The target is an NlpE N-terminal domain-containing protein from Flavobacterium, or possibly one domain of it. The site is a stretch of beta strands and adjoining loops, with aromatic and aliphatic side chains among polar and charged ones.

Target sequence: MKKIILFLLLSVSLYAQEQVFNVQRYCIDEQPFRQGECNVAGNEYSFVFLDTQKHTVVFFLTATKMKYKIVESGVFAPDRNYTFYILENEKGQVTMRINKQHTKIEFMYPNTHIYLTVGKSTKAVHYE

The starting design, a three-helix minibinder of 64 residues: SPELQRLLKETFRRLHDAGDTIVMELARAFANSDDPEEDKRIYQEILQYMASQNPELAEVVAAQ

Backbone model:
């Protein structure tokens, strides 16, 4: 009985809408264990789609669409200003995190970190 | 092409910030597609729509 009630409450909380993030800048760190150094930065056309109802993330960069399933998410314990998402596809797992202000998204691949500065999600008013 | 990338980014940002329903419906369709051929078609629809909304982008796309 309690498990059924908890499941129904979780189902209601999963009514979150699709969020589309317009990427304003990206920074690729190919030596991520050296902190704070970006090897490549650019203005390439990019966006991130997050759908917590369907448990999907789509990251479009360099004319390539990368699609993932969300297998786990939660508050990032080392810095509670971030929500983490464990993403998975046929190539493996990657950790994505988004700050509470929705101004920064990070993709942490095994040997490469990608840091994004983003605009407001879906139907966002231009931010300052 | 750096110019193409700049114009795509600028046009998408402008339409997104304005709440343009067509670009958002196309972006949603792109995200939800699981078919590589459909991905290609939808991306071309996005490109065509954004070009219709920005003459400078249209010129660069036509030159490709």

All structures and effects on binding described here came from a prediction model, so they are presumably reasonable guesses, but none was measured. Each trial mutated the best binder so far, called the reference, which at first was the starting design. Residues belong to the binder unless identified as the target's.

## Trial 1: positions 30 and 43

F to W at position 30 was paired with Y to L at position 43. F30, in helix 2, lay against target F47, F60 and K65, and Y43, in helix 3, also met target F60. The variant was predicted to bind worse and was dropped. It could not be placed reliably, perhaps because both side chains meeting target F60 had changed shape.

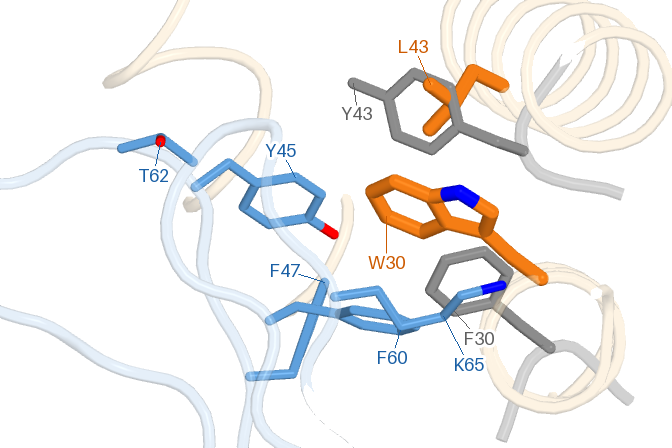
F to W at position 30 and Y to L at position 43 near target F47, F60 and K65, with old side chains gray, new ones orange and target residues blue. These views use one predicted model apiece and draw its polar contacts as dashes; the description keeps to bonds found in a majority of the models.

## Trial 2: positions 5 and 31

The mutations were Q to L at position 5 and A to I at position 31. Q5, in helix 1, touched target E44 and hydrogen-bonded to the backbone of target Y45, while A31, in helix 2, sat against target F49 and V58. The pair was expected to reduce affinity and was not kept. No dependable pose emerged, but leucine's side chain cannot hydrogen-bond, and isoleucine may have been too bulky.

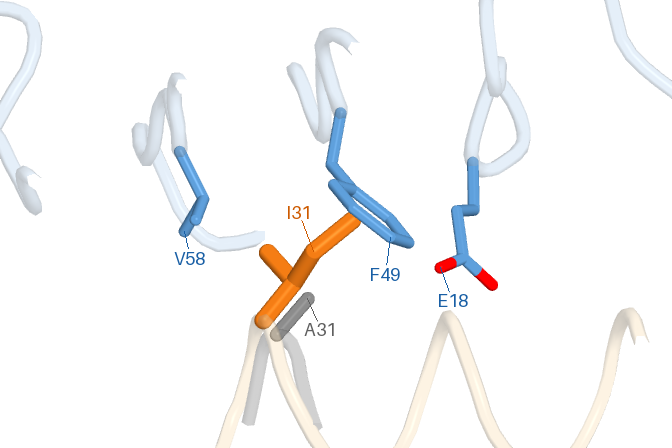
A to I at position 31, laid onto the earlier design's pose, near target E18, F49 and V58.

## Trial 3: positions 28 and 34

R to P at position 28 came with D to L at position 34. R28, in helix 2, formed a salt bridge with target E18, as did the loop residue D34 with target K67. The mutations were predicted to impair binding, so the reference stood. The binding mode was uncertain; plausibly, the loss of both charges mattered, or proline disturbed the helix.

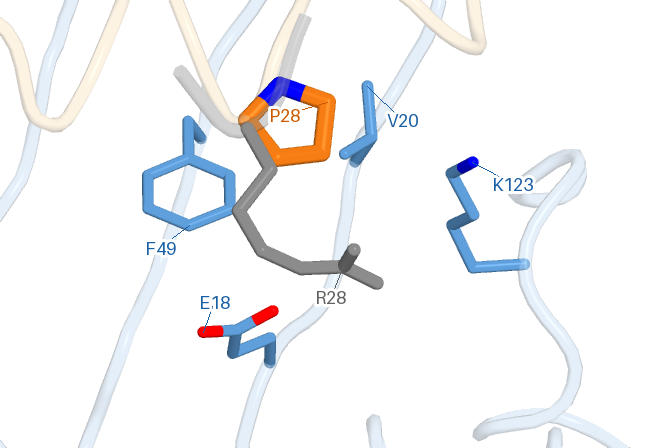
R to P at position 28, with target E18, V20 and F49.

## Trial 4: positions 30 and 33

This trial combined F to M at position 30 with S to R at position 33. F30 rested on target F47, F60 and K65, and the loop backbone at S33 hydrogen-bonded to target K65 and K67. Predicted binding was worse, and neither mutation was retained. With no trustworthy pose, one can only suppose that methionine substituted poorly for the ring, or that the target's lysines repelled arginine.

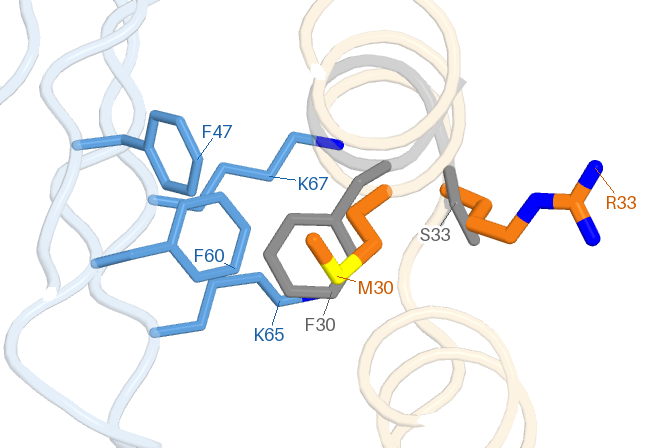
F to M at position 30 and S to R at position 33, with target F47, F60, K65 and K67.

## Trial 5: positions 6 and 12

Helix 1 received R to Y at position 6 and F to I at position 12. R6 had no consistent partner, whereas F12 nestled among target V20, N22, Y45 and F47. The modelled interface deteriorated, and the variant was set aside. Its placement was unresolved, though the shorter, branched isoleucine may have failed to fill the ring's space.

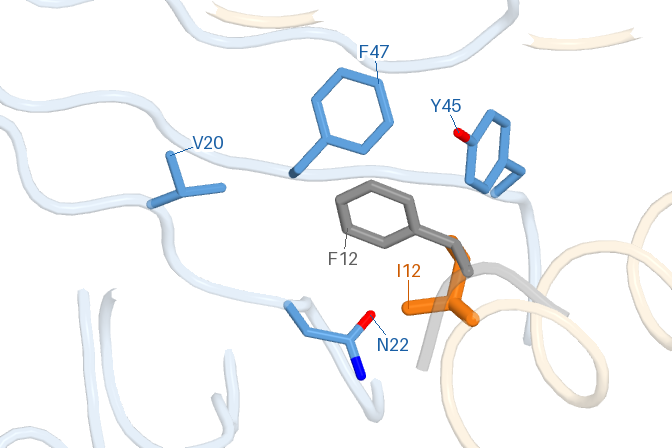
F to I at position 12, laid onto the earlier design's pose, among target V20, N22, Y45 and F47.

## Trial 6: positions 13 and 27

R to S at position 13 accompanied A to L at position 27. R13, in helix 1, leaned on target N22, and A27, in helix 2, only grazed target F49. The variant was predicted to bind far better and became the reference.

S13 hydrogen-bonded to target N22, and L27 reached target F47. H16 also gained a hydrogen bond to the backbone of target T122, and D39 settled against target K65. Leucine probably filled a hydrophobic gap while serine supplied a compact polar partner, but their contributions were not separated.

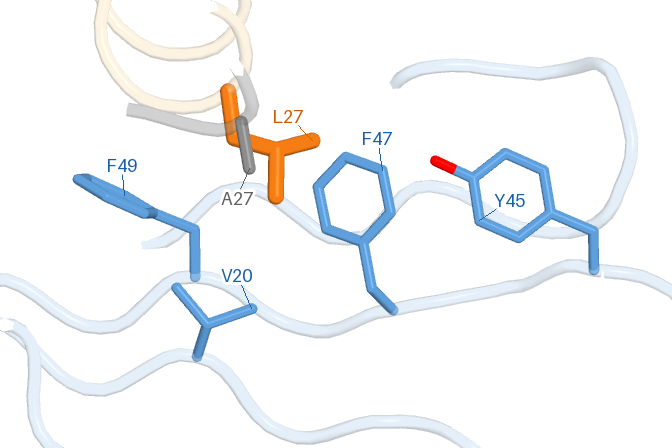
A to L at position 27, with target V20, Y45, F47 and F49.

## Trial 7: positions 12 and 28

Next came F to M at position 12 and R to N at position 28. F12 contacted target N22, Y45 and F47, and R28 paired with target E18. These mutations were expected to reduce affinity greatly and were discarded. M12 retained only target Y45, N28 made no salt bridge, and S13 and H16 lost hydrogen bonds, although H16 found another to target N22. The disruption apparently spread along helix 1.

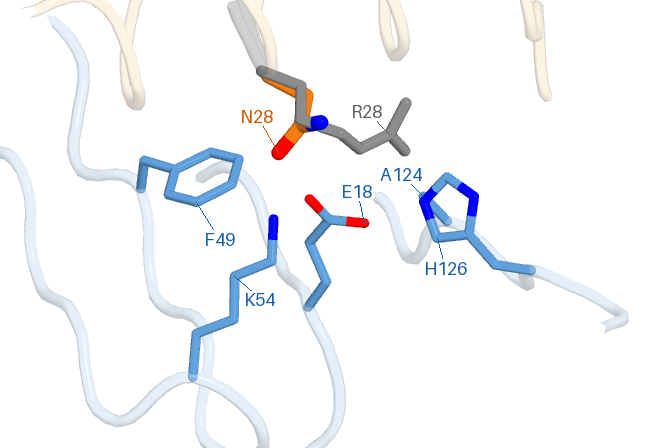
R to N at position 28, near target E18, F49 and K54.

## Trial 8: positions 8 and 27

L to F at position 8 was combined with L to D at position 27. L8, in helix 1, touched target Y45, and L27 touched target F47. The modelled interface deteriorated sharply, leaving the reference unchanged. Both new residues kept those partners, and D27 hydrogen-bonded to target Y45, but F12 lost target F47, and Q5 and H16 lost hydrogen bonds to the target's backbone. Burying a carboxylate beside aromatic rings likely cost more than the new bond repaid.

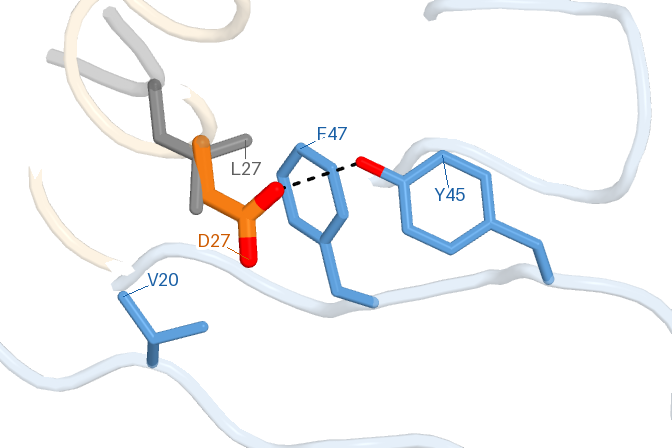
L to D at position 27, with target V20, Y45 and F47.

## Trial 9: position 9

The sole mutation was K to I at position 9, in helix 1, where lysine hydrogen-bonded to the backbone of target Q24 and N43. It was predicted to impair binding severely and was dropped. I9 lay against target N22 and Q24, while F12 and H16 lost packing contacts. The lysine's amino group probably held this helix in register, which a hydrocarbon could not do.

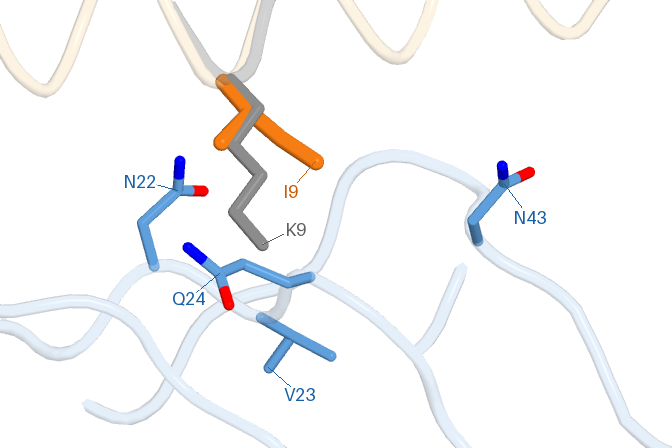
K to I at position 9, with the old binder laid onto the new pose, near target N22, Q24 and N43.

## Trial 10: position 5

Q to N at position 5 shortened the side chain that touched target E44 and hydrogen-bonded to the backbone of target Y45. The variant was predicted to bind worse, so glutamine stayed. N5 preserved both interactions, while K9 shifted its packing from target Q24 toward target E44 and Y45. These contacts did not clearly explain the loss.

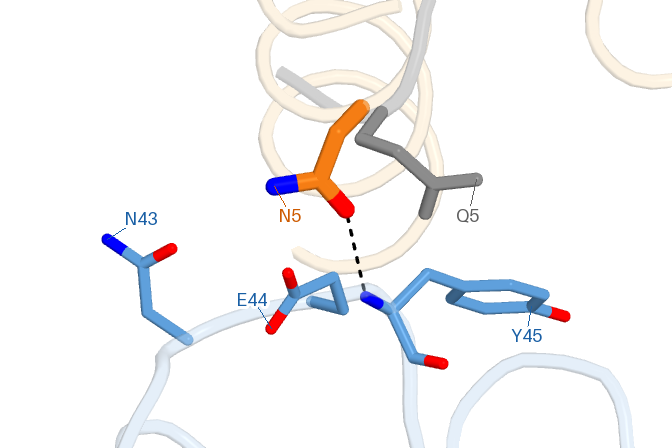
Q to N at position 5, beside target N43, E44 and Y45.

## Trial 11: positions 17 and 31

D to L at position 17 was tried with A to L at position 31. D17, in helix 1, just brushed target T122, and A31 fitted against target F49 and V58. The pair was expected to reduce affinity substantially and was not carried forward. The model gave no reliable arrangement. As in trial 2, crowding at position 31 was plausible, though neither trial isolated it.

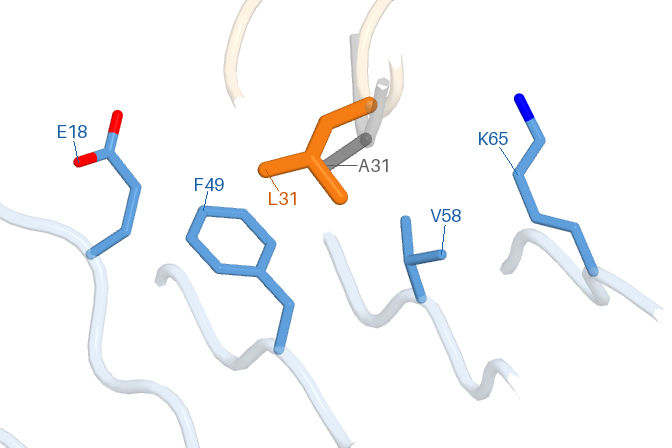
A to L at position 31, near target F49, V58 and K65.

## Trial 12: position 30

F to G at position 30 replaced the residue lying against target F47, F60 and K65. Predicted binding was far worse, and phenylalanine remained. The variant had no well-defined pose. Glycine presumably left the target's aromatic patch uncovered and may also have loosened helix 2.

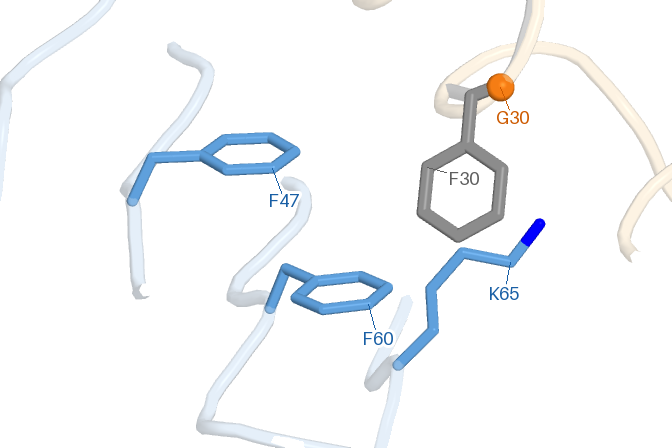
F to G at position 30, with target F47, F60 and K65.

## Trial 13: positions 21 and 47

T to P at position 21, in helix 2, came with L to I at position 47, in helix 3. Neither original residue made lasting contact with the target. The mutations were predicted to improve binding, and both entered the reference. The new residues also stayed off the target, so contacts did not explain the gain. Proline often suits the start of a helix, and a steadier binder fold is one possibility.

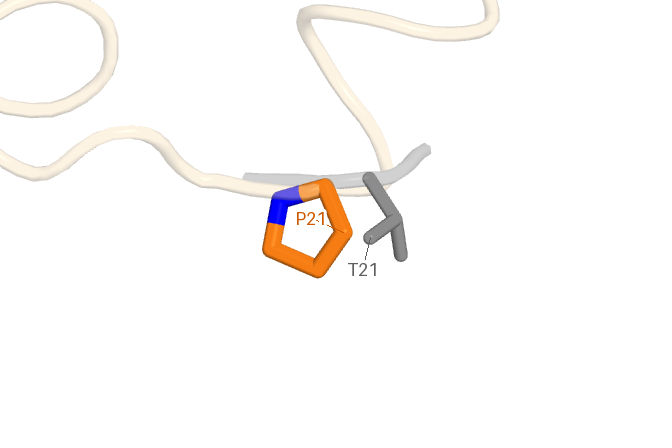
T to P at position 21, with no target residue close enough to be drawn.

## Trial 14: positions 16 and 24

The mutations were H to F at position 16 and M to Q at position 24. H16 hydrogen-bonded to target T122 and the backbone of target V20, while M24, in helix 2, contacted target V20, T122 and A124. The modelled interface deteriorated markedly, and the reference stood. F16 touched target V20, F21, N22 and T122 without hydrogen bonds, and Q24 kept only target T122. Exchanging the polar and hydrophobic character of these positions probably mismatched this edge of the site.

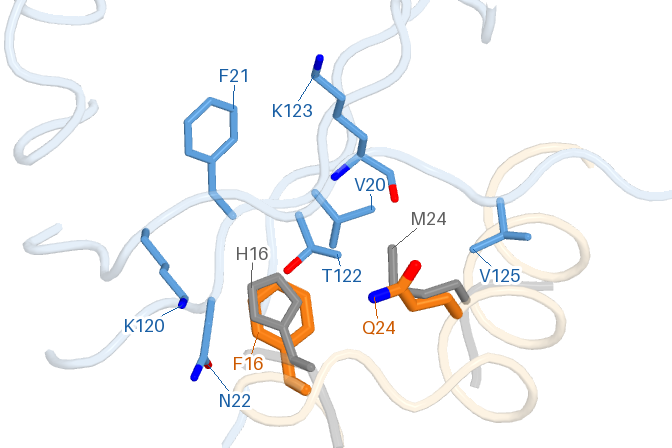
H to F at position 16 and M to Q at position 24, near target V20, F21, N22 and T122.

## Trial 15: positions 12 and 34

F to L at position 12 was joined by D to E at position 34. F12 spanned target N22, Y45 and F47, and D34 paired with target K67. The variant was predicted to bind much worse and was discarded. E34 preserved the salt bridge, but L12 reached only target Y45, and H16 lost a hydrogen bond to target T122. The missing ring seemed the likelier cause, echoing trial 7.

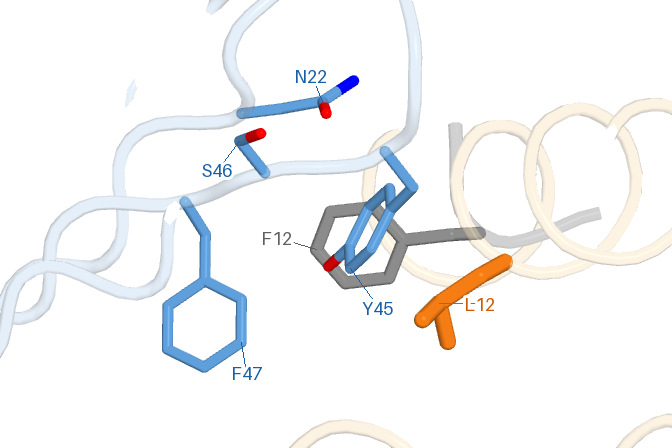
F to L at position 12, with target N22, Y45 and F47.

## Trial 16: position 30

F to L at position 30 exchanged the ring against target F47, F60 and K65 for an aliphatic side chain. This was expected to reduce affinity and was not kept. L30 held the same partners, although L8 and M50 lost contact with target Y45. The penalty was milder than with glycine, suggesting that hydrophobic bulk did part of the ring's job.

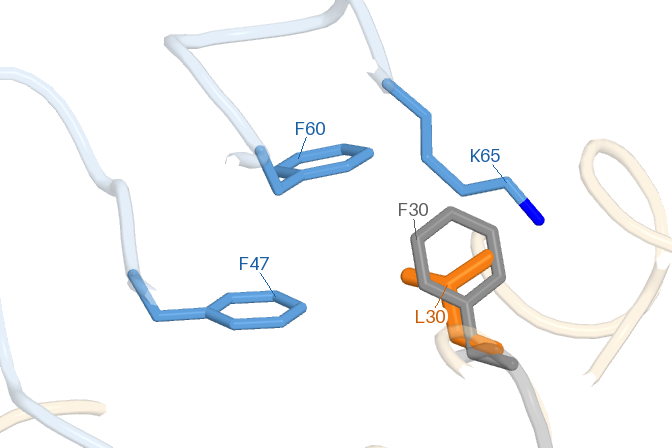
F to L at position 30, beside target F47, F60 and K65.

## Trial 17: positions 13 and 30

S to F at position 13 was paired with F to Y at position 30. S13 hydrogen-bonded to target N22, and F30 met target F47, F60 and K65. The pair was predicted to impair binding greatly and was dropped. Y30 reproduced the old contacts, whereas F13 rested on target N22 and Q24 without the hydrogen bond, and M50 lost target Y45. That pointed toward position 13, though burying tyrosine's hydroxyl could also have been costly.

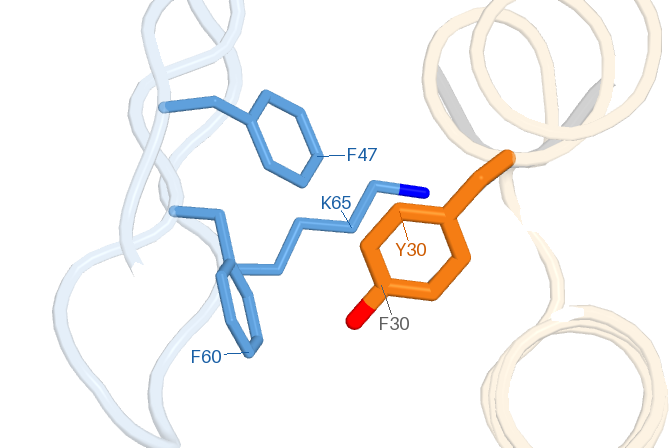
F to Y at position 30, with target F47, F60 and K65.

## Trial 18: position 43

Y to H at position 43 changed the helix 3 ring that touched target F60. The mutation was expected to enhance affinity, and the variant became the reference. H43 kept that contact and both touched and hydrogen-bonded to target Y45. K9 also reached target Y45, and L27 reached target V20. The smaller ring probably placed a nitrogen near the target tyrosine's hydroxyl while preserving aromatic packing.

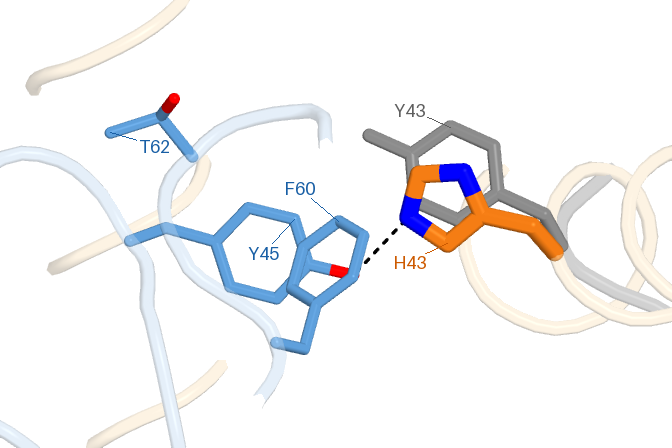
Y to H at position 43, near target Y45, F60 and T62.

## What the predictions favored

The best design came from trial 18 and was predicted to bind far better than the start. It carried S13, P21, L27, H43 and I47.

Final sequence: SPELQRLLKETFSRLHDAGDPIVMELLRAFANSDDPEEDKRIHQEIIQYMASQNPELAEVVAAQ

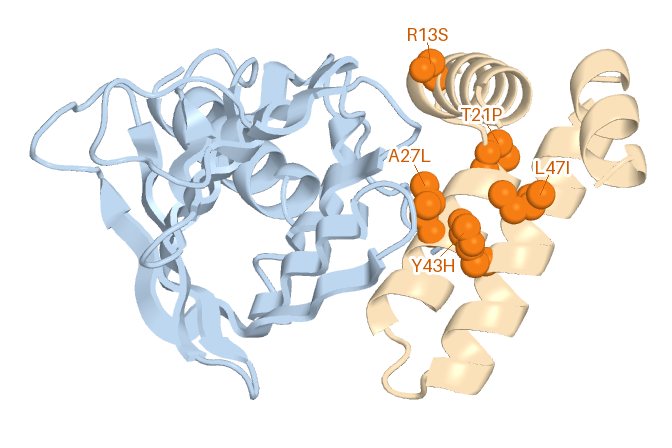
The whole final complex, with the target pale blue, the binder pale orange and side chains that differ from the start as orange spheres.

The predictions favored a hydrophobic center over target Y45, F47 and F60, with phenylalanine at binder positions 12 and 30 and leucine at 27. Beside it, they favored methionine at 24 against target V20 and a small alanine at 31 against target F49 and V58. Of these positions, only 30 was tested alone.

Around that center, they favored polar side chains of suitable reach: Q5, K9 and H16 for the target's backbone, S13 for target N22 and H43 for target Y45. R28, D34 and D39 complemented the charges of target E18, K67 and K65, respectively, though no trial isolated those salt bridges.

The predictions disfavored shrinking F30, shortening Q5 and replacing K9 with a hydrophobic residue. Less certainly, because the mutations came in pairs, they also argued against losing the ring at 12, adding charge at 27, adding bulk at 31, and trading the hydrogen bonds at 13 and 16 for hydrophobic contact.